A binder for this site must cover a patchwork of helix, strand and loop in which acidic and basic groups lie among amides and scattered nonpolar side chains, and any polar group it buries needs a partner to replace the water lost. The target is a bacterial PEP-utilising enzyme mobile domain-containing protein, and the binder is a nanobody.

Target sequence: MKVIAQGYNSFETKKSSEGEVVYLPNPQSVIKLIQSGKLKEHILLVQGGTTTFLSPALTMGAIGVITLSGAPESHLGILSREFQMPCVMTAHLVDSDTRYVTGGDNDAHFGAMISRLQGKRVRLDCSDVEQGKIVELD

Starting nanobody: QVKLEESGGGLVQAGGSLRLSCAASGSLSSFNSMGWFRQAPGKEREFVADIPITGRSTYYADSVKGRFTIYRDNYKNTVYLQMNSLKPEDTAVYYCNANGLRASDSYWGQGTQVTVSS

Predicted complex (target, then binder):
């Protein structure tokens, strides 16, 4: 087991969420996941912290979220605290110097994050007040 | 422009099987996932099955779980839906759907008719 990515912790919690990461690019991807009955088996990966289409998944008991951009004050940050759901925001790979750049071109960073995380079984460690860690499980 | 071509629909007796195919223009590696929806006359379009291009998970609606299997052939840029133990309520137009990494990267085929007679 090793930390493969980290970001801002939306709120400190002892809850430990584990699941296979699934990237959700649009509202239809969320609907498919909910209707499949596998929502609670997955850690949800979304591009932005302002993503509003994830709200139905949060209401239905999503167990954890990773965002590639956004701050704890964003929509998902607020909802994660409201639902007490572990959320690691604006994540980056620990073995890469590439970071999200506000106002910049982030396509390569997003692509690398999705490629590294999609389909991997991970644990979200949100026990630290500021840093959330994404731990790859075998 | 991305194009999706469905094939394999037709008329089949209840209890029978069909395999739907969805061939994509370009490489499947440019998509995040591919899957199937269906629409019966007078009903809303509903989710059937989905397969991400990476990872091991596949996703099915409850109504088809255990009867339908989705799988992909990256060499042929094709996703298949094996439909077994077909029922009259499976009668619908089946649409292939593919999604890329951005929200605007959602593509649909023209549909293939599946008719299951009792």
């Amino acid at each position: 087991m090793k930390v493969i990515a980290q970001g801002y912790n939306s709120f400190e919690t002892k809850k430990s969420s584990e699941g296979e990461v699934v990237y959700l690019p649009n509202p239809q991807s969320v609907i498919k996941l909910i209707q499949s009955g596998k929502l609670k088996e997955h850690i949800l990966l979304v591009q932005g912290g302002t993503t509003t289409f994830l709200s139905p998944a949060l209401t239905m008991g999503a167990i954890g979220v990773i965002t590639l951009s956004g701050a704890p004050e964003s929509h998902l940050g607020i909802l994660s605290r409201e639902f007490q759901m572990p959320c690691v925001m604006t994540a980056h790979l620990v073995d890469s110097d590439t970071r999200y750049v506000t106002g910049g071109d982030n396509d390569a960073h997003f692509g690398a994050m999705i490629s590294r995380l999609q389909g991997k079984r991970v644990r979200l460690d949100c026990s630290d007040v500021e840093q959330g860690k994404i731990v790859e499980l075998d | 422009q991305v194009k999706l071509e469905e094939s394999g629909g037709g008329l089949v007796q209840a209890g029978g099987s069909l395999r739907l195919s969805c061939a994509a223009s370009g490489s499947l590696s440019s998509f995040n996932s591919m899957g199937w929806f269906r629409q019966a006359p007078g009903k809303e379009r509903e989710f059937v099955a989905d397969i991400p291009i990476t990872g091991r998970s596949t996703y099915y609606a409850d109504s088809v779980k255990g009867r339908f299997t989705i799988y992909r052939d990256n060499y042929k840029n094709t996703v298949y839906l094996q439909m077994n133990s077909l029922k009259p309520e499976d009668t619908a137009v089946y649409y292939c759907n593919a999604n890329g990494l951005r929200a605007s990267d959602s593509y649909w085929g023209q549909g293939t008719q599946v008719t299951v007679s009792s």

All structures here, and all verdicts on whether binding rises, falls or holds, come from computation rather than measurement. Residues are numbered sequentially along each chain, not by an antibody scheme. Every substitution is made in the binder, and each round is compared with the parent, the best design up to that point.

The first round makes Tyr59→Ala in CDR2, and the variant's predicted grip on the target loosens sharply. In the parent, the tyrosine lies against target Leu33, Ser36, Lys38 and His42 and hydrogen-bonds to the histidine. With alanine, no reliable binding mode emerges. A methyl group probably cannot replace either the ring's broad surface or its hydroxyl, so the parent is kept.

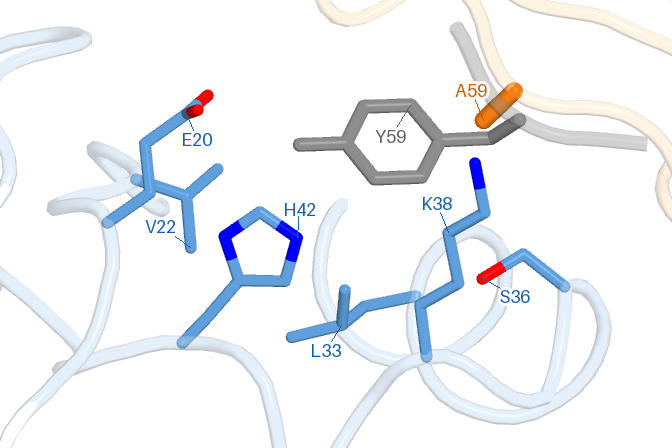
Tyr59→Ala near target Leu33, Ser36, Lys38 and His42, with the old side chain gray, the new one orange and target residues blue. In every panel, a dashed line is a polar contact in that particular model; only those that persist from model to model count as bonds in the text.

With Ser57→Arg installed in CDR2, the nanobody is expected to prove a far inferior binder. The serine hydrogen-bonds to target Glu20, whereas the arginine variant cannot be placed with confidence. Arginine might seem a natural partner for glutamate, but it is probably too long for a spot that serine already reaches, and it brings positive charge near target Lys38. Serine stays.

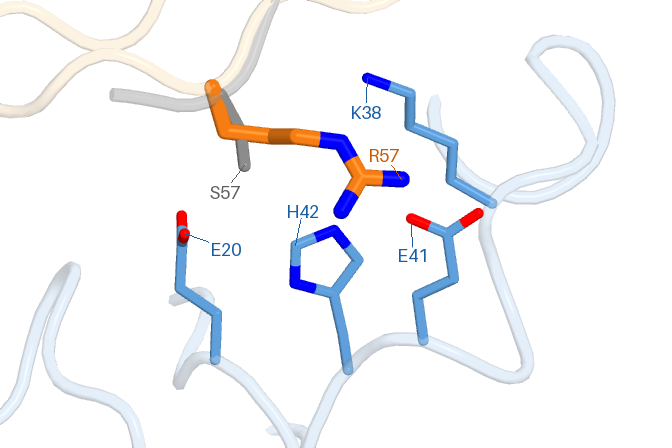
Ser57→Arg laid onto the parent's pose, with target Glu20, Lys38, Glu41 and His42.

Next comes Leu101→Gly in CDR3, which gives a much looser predicted binder than the parent. The leucine rests on target Tyr23 and Ile114 while its backbone hydrogen-bonds to Tyr23. Glycine could in principle keep that bond, yet the complex becomes uncertain. Lost nonpolar contact and a floppier loop are plausible causes, and the substitution is dropped.

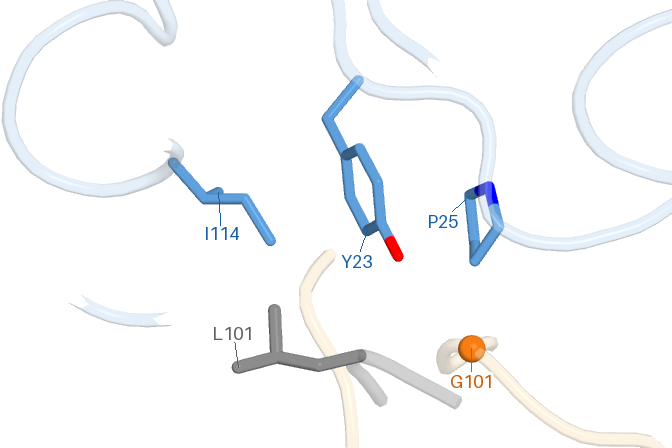
Leu101→Gly superposed on the parent's pose, with target Tyr23, Pro25 and Ile114.

Gly100→Tyr, one position earlier, renders the binder far less potent in the prediction. The glycine only grazes target Pro25, and the tyrosine variant settles into no dependable pose. The contacts do not explain this, though the loop may need glycine's small size or backbone freedom. The parent is unchanged.

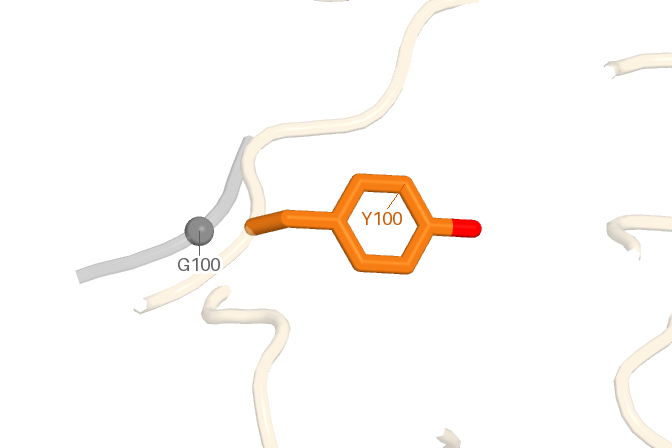
Gly100→Tyr laid onto the parent's pose, with no target residue close enough to be drawn.

When Gly55→Arg and Tyr59→Asn are combined in CDR2, the modelled grip weakens greatly. Gly55 has only marginal contact with target Gly119, while Tyr59 supplies the packing around target Lys38 and His42. The variant has no well-defined placement and is discarded. Losing the ring could suffice, given the alanine result, but the arginine's share is unknown.

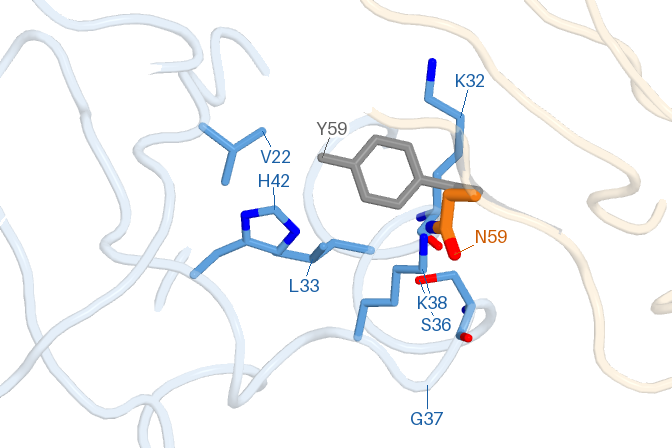
Tyr59→Asn on the parent's pose, with target residues including Leu33, Ser36, Lys38 and His42.

Carrying Gly55→Leu and Arg102→Lys, the nanobody is predicted to be a much poorer binder. The parent's Arg102, in CDR3, forms a salt bridge with target Asp107, and the variant yields no trustworthy complex. Lysine keeps the charge but lacks the reach and forked hydrogen bonding of arginine. That may matter, although this round cannot separate it from the added bulk at position 55. Neither is retained.

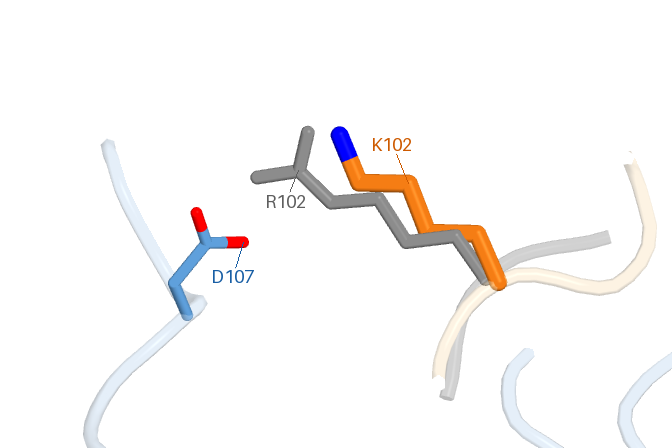
Arg102→Lys overlaid on the parent's pose, with target Asp107.

The pairing of Thr54→Ser in CDR2 with Leu101→Glu gives a far looser computed binder than the parent. Thr54 merely brushes target Gln118, whereas Leu101 covers target Tyr23 and Ile114. How the variant would sit is unresolved. A carboxylate on that nonpolar patch would be costly to strip of water, making glutamate the likelier, though unproven, cause. The pair is set aside.

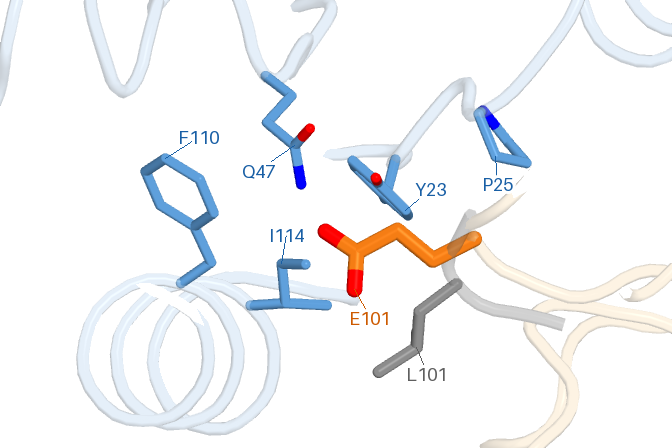
Leu101→Glu laid onto the parent's pose, with target Tyr23, Pro25, Gln47, Phe110 and Ile114.

Asp50→Ser in CDR2 and Ser106→Lys in CDR3 together leave the binder much less potent by prediction. Asp50 lies against target Lys32 and forms a salt bridge with it, while Ser106 scarcely meets target Asn26. No convincing pose remains. Removing an acid and adding a base may both disfavor a surface that presents lysine, and the starting design remains the parent.

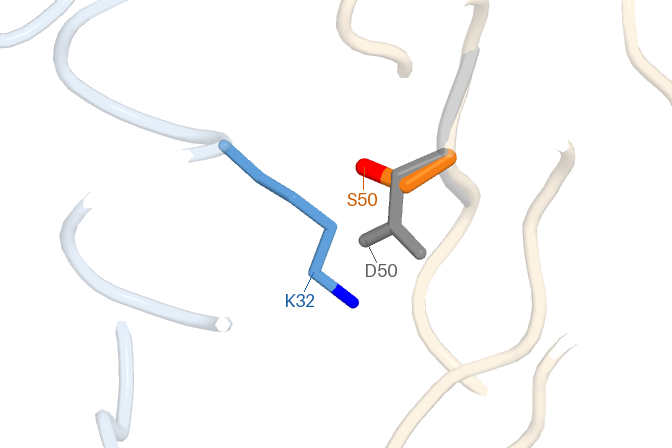
Asp50→Ser on the parent's pose, with target Lys32.

With Ser57→Thr and, in CDR3, Asn99→Asp, the predicted grip tightens. Threonine keeps the hydrogen bond to target Glu20 and adds packing against target Lys38 and His42. Aspartate keeps the hydrogen bond to target Asn26 and gains a salt bridge to target Lys32. Elsewhere, binder Thr54 gains a backbone hydrogen bond to target Gln118, and binder Thr58 loses one to target Lys38. Each substitution appears to preserve an interaction while adding another with little change in size. Their separate contributions are unknown, and both pass into the new parent.

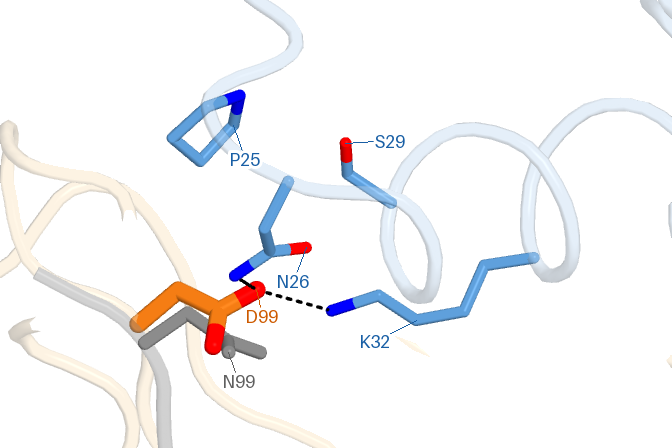
Asn99→Asp with target Pro25, Asn26, Ser29 and Lys32.

Once Ser33→Gln in CDR1 and Ala103→Asp in CDR3 are installed, a far inferior binder is expected. Ser33 sits at the fringe of target Lys32, and Ala103 at the fringe of target Pro25 and Asn26. The variant cannot be positioned reliably. Such light contacts do not account for the loss, although crowding is possible. Both substitutions are dropped.

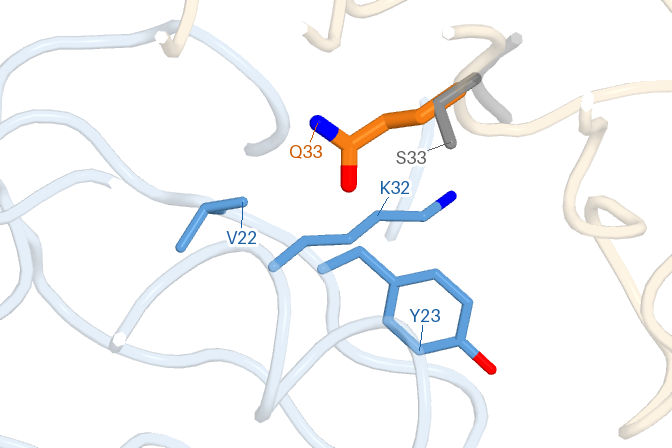
Ser33→Gln with target Val22, Tyr23 and Lys32.

The following round evaluates Thr54→Leu, and the result is a tighter predicted binder than the parent. The backbone hydrogen bond to target Gln118 survives, and the leucine now also lies against target Ser115 and Gln118. A longer aliphatic side chain apparently covers helix-end surface that threonine leaves open. This variant becomes the parent.

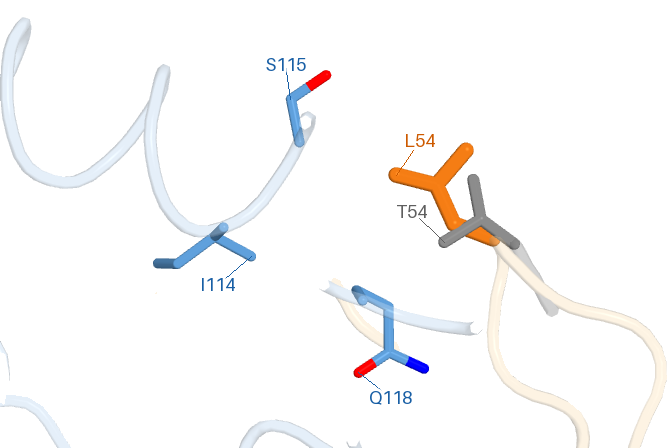
Thr54→Leu with target Ile114, Ser115 and Gln118.

Leu54→Phe renders the binder far less potent in the computation. Phenylalanine still touches target Gln118, but the backbone hydrogen bond and the contact with target Ser115 are gone. The rigid ring probably fits poorly and displaces the loop, suggesting that shape matters here beyond hydrophobicity. Leucine stays.

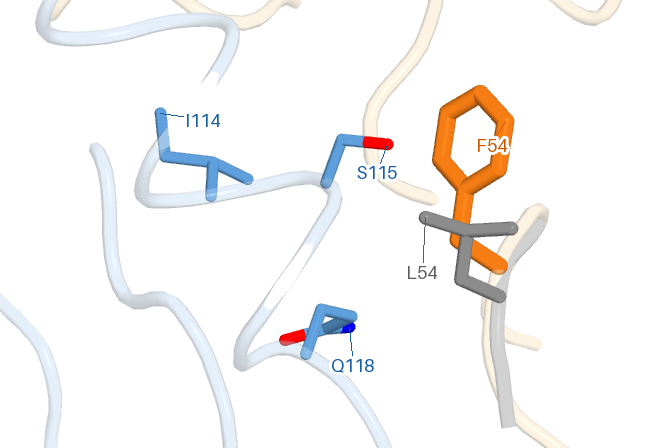
Leu54→Phe with target Ile114, Ser115 and Gln118.

The expected grip of the variant bearing Asn32→Ser in CDR1 and Asp50→Phe slackens severely. In the parent, Asn32 rests against target Tyr23 and Asp50 pairs with target Lys32; the variant has no credible binding mode. As in the earlier round that replaced Asp50, a second substitution clouds the cause, but both results fit a need for the acid. The parent stands.

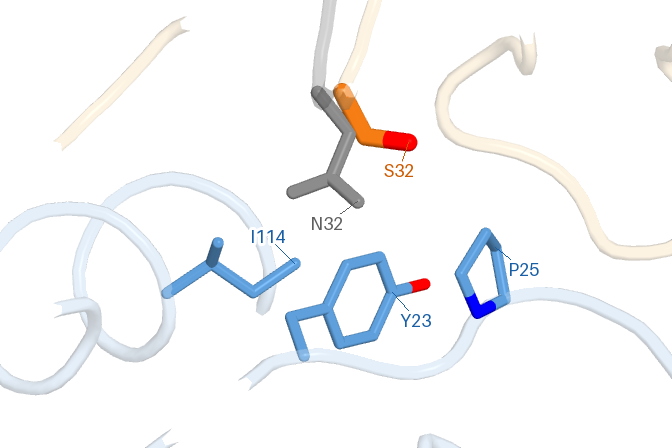
Asn32→Ser with target Tyr23, Pro25 and Ile114.

With Leu101→Tyr and Asp105→Glu in CDR3, the nanobody is predicted to prove a superior binder. Leu101 in this parent packs only against target Ile114. Tyrosine covers both Ile114 and target Tyr23 and keeps the backbone hydrogen bond to the latter. Binder Ser33 also gains a hydrogen bond to target Lys32, while binder Leu54 loses contact with target Ser115. Position 105 makes no lasting contact with either acid, so the ring is the more plausible source of the gain, though it is not tested alone. Both are carried forward.

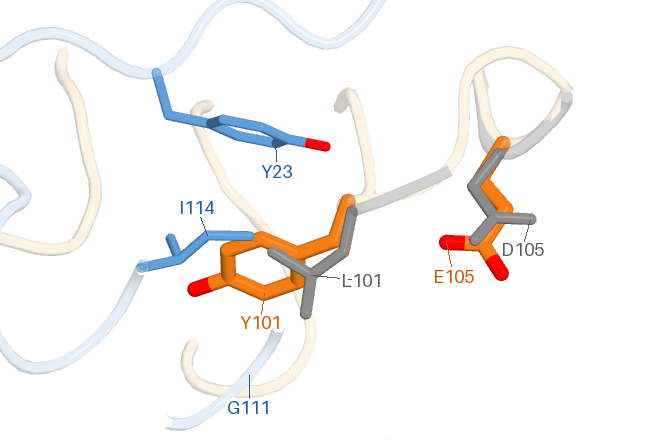
Leu101→Tyr, made alongside Asp105→Glu, with target Tyr23, Gly111 and Ile114.

Pro52→Ile and Gly55→Leu, both in CDR2, give a binder predicted to be about as tight as the parent. Position 52 remains at the edge of target Gln118. Leu55 gains packing on target Gln118 and Gly119, and binder Asn32 hydrogen-bonds to Gln118. However, binder Leu54 loses its hold on Gln118, and binder Thr57 its hydrogen bond to target Glu20. Gains and losses seem to cancel, and the parent is kept. Tolerance of Leu55 here casts suspicion on Arg102→Lys in the earlier pairing, although the backgrounds differ.

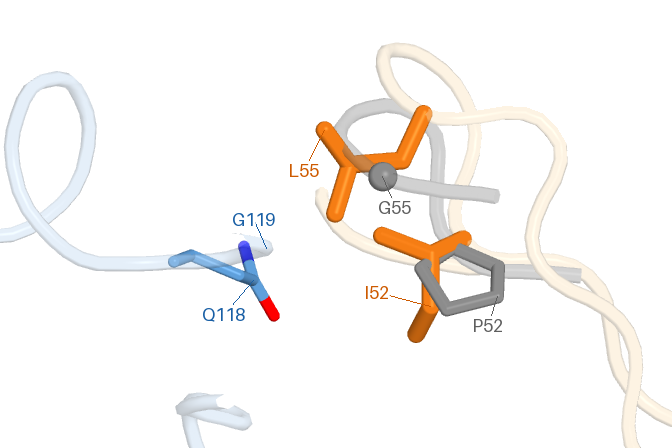
Gly55→Leu and Pro52→Ile with target Gln118 and Gly119.

The best design overall carries Thr54→Leu, Ser57→Thr, Asn99→Asp, Leu101→Tyr and Asp105→Glu. It is predicted to bind far better than the starting nanobody, through a confidently modelled interface.

Final sequence: QVKLEESGGGLVQAGGSLRLSCAASGSLSSFNSMGWFRQAPGKEREFVADIPILGRTTYYADSVKGRFTIYRDNYKNTVYLQMNSLKPEDTAVYYCNADGYRASESYWGQGTQVTVSS

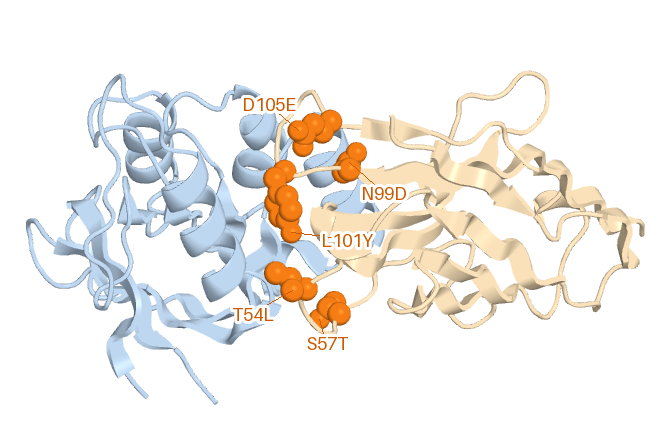
The final complex, with the target pale blue, the binder pale orange and side chains that differ from the start as orange spheres.

The predictions favor a binder that surrounds target Lys32 with acids at positions 50 and 99 and a small hydroxyl at 33. The framework's Phe37, Phe47 and Trp108, which were never varied, pack along the same helix. Tyrosine is favored at 59, against target Leu33, Ser36, Lys38 and His42, and at 101, against target Tyr23 and Ile114. Position 57 suits threonine facing target Glu20, position 54 suits leucine beside target Gln118, and arginine is best kept at 102 for target Asp107.

The predictions disfavor stripping the side chain from 59 or 101, and placing arginine at 57, phenylalanine at 54 or tyrosine in place of Gly100. On the weaker evidence of paired substitutions, they also argue against removing the acid at 50 or adding one at 101. They lean toward modest changes that extend contact while leaving existing hydrogen bonds and salt bridges intact.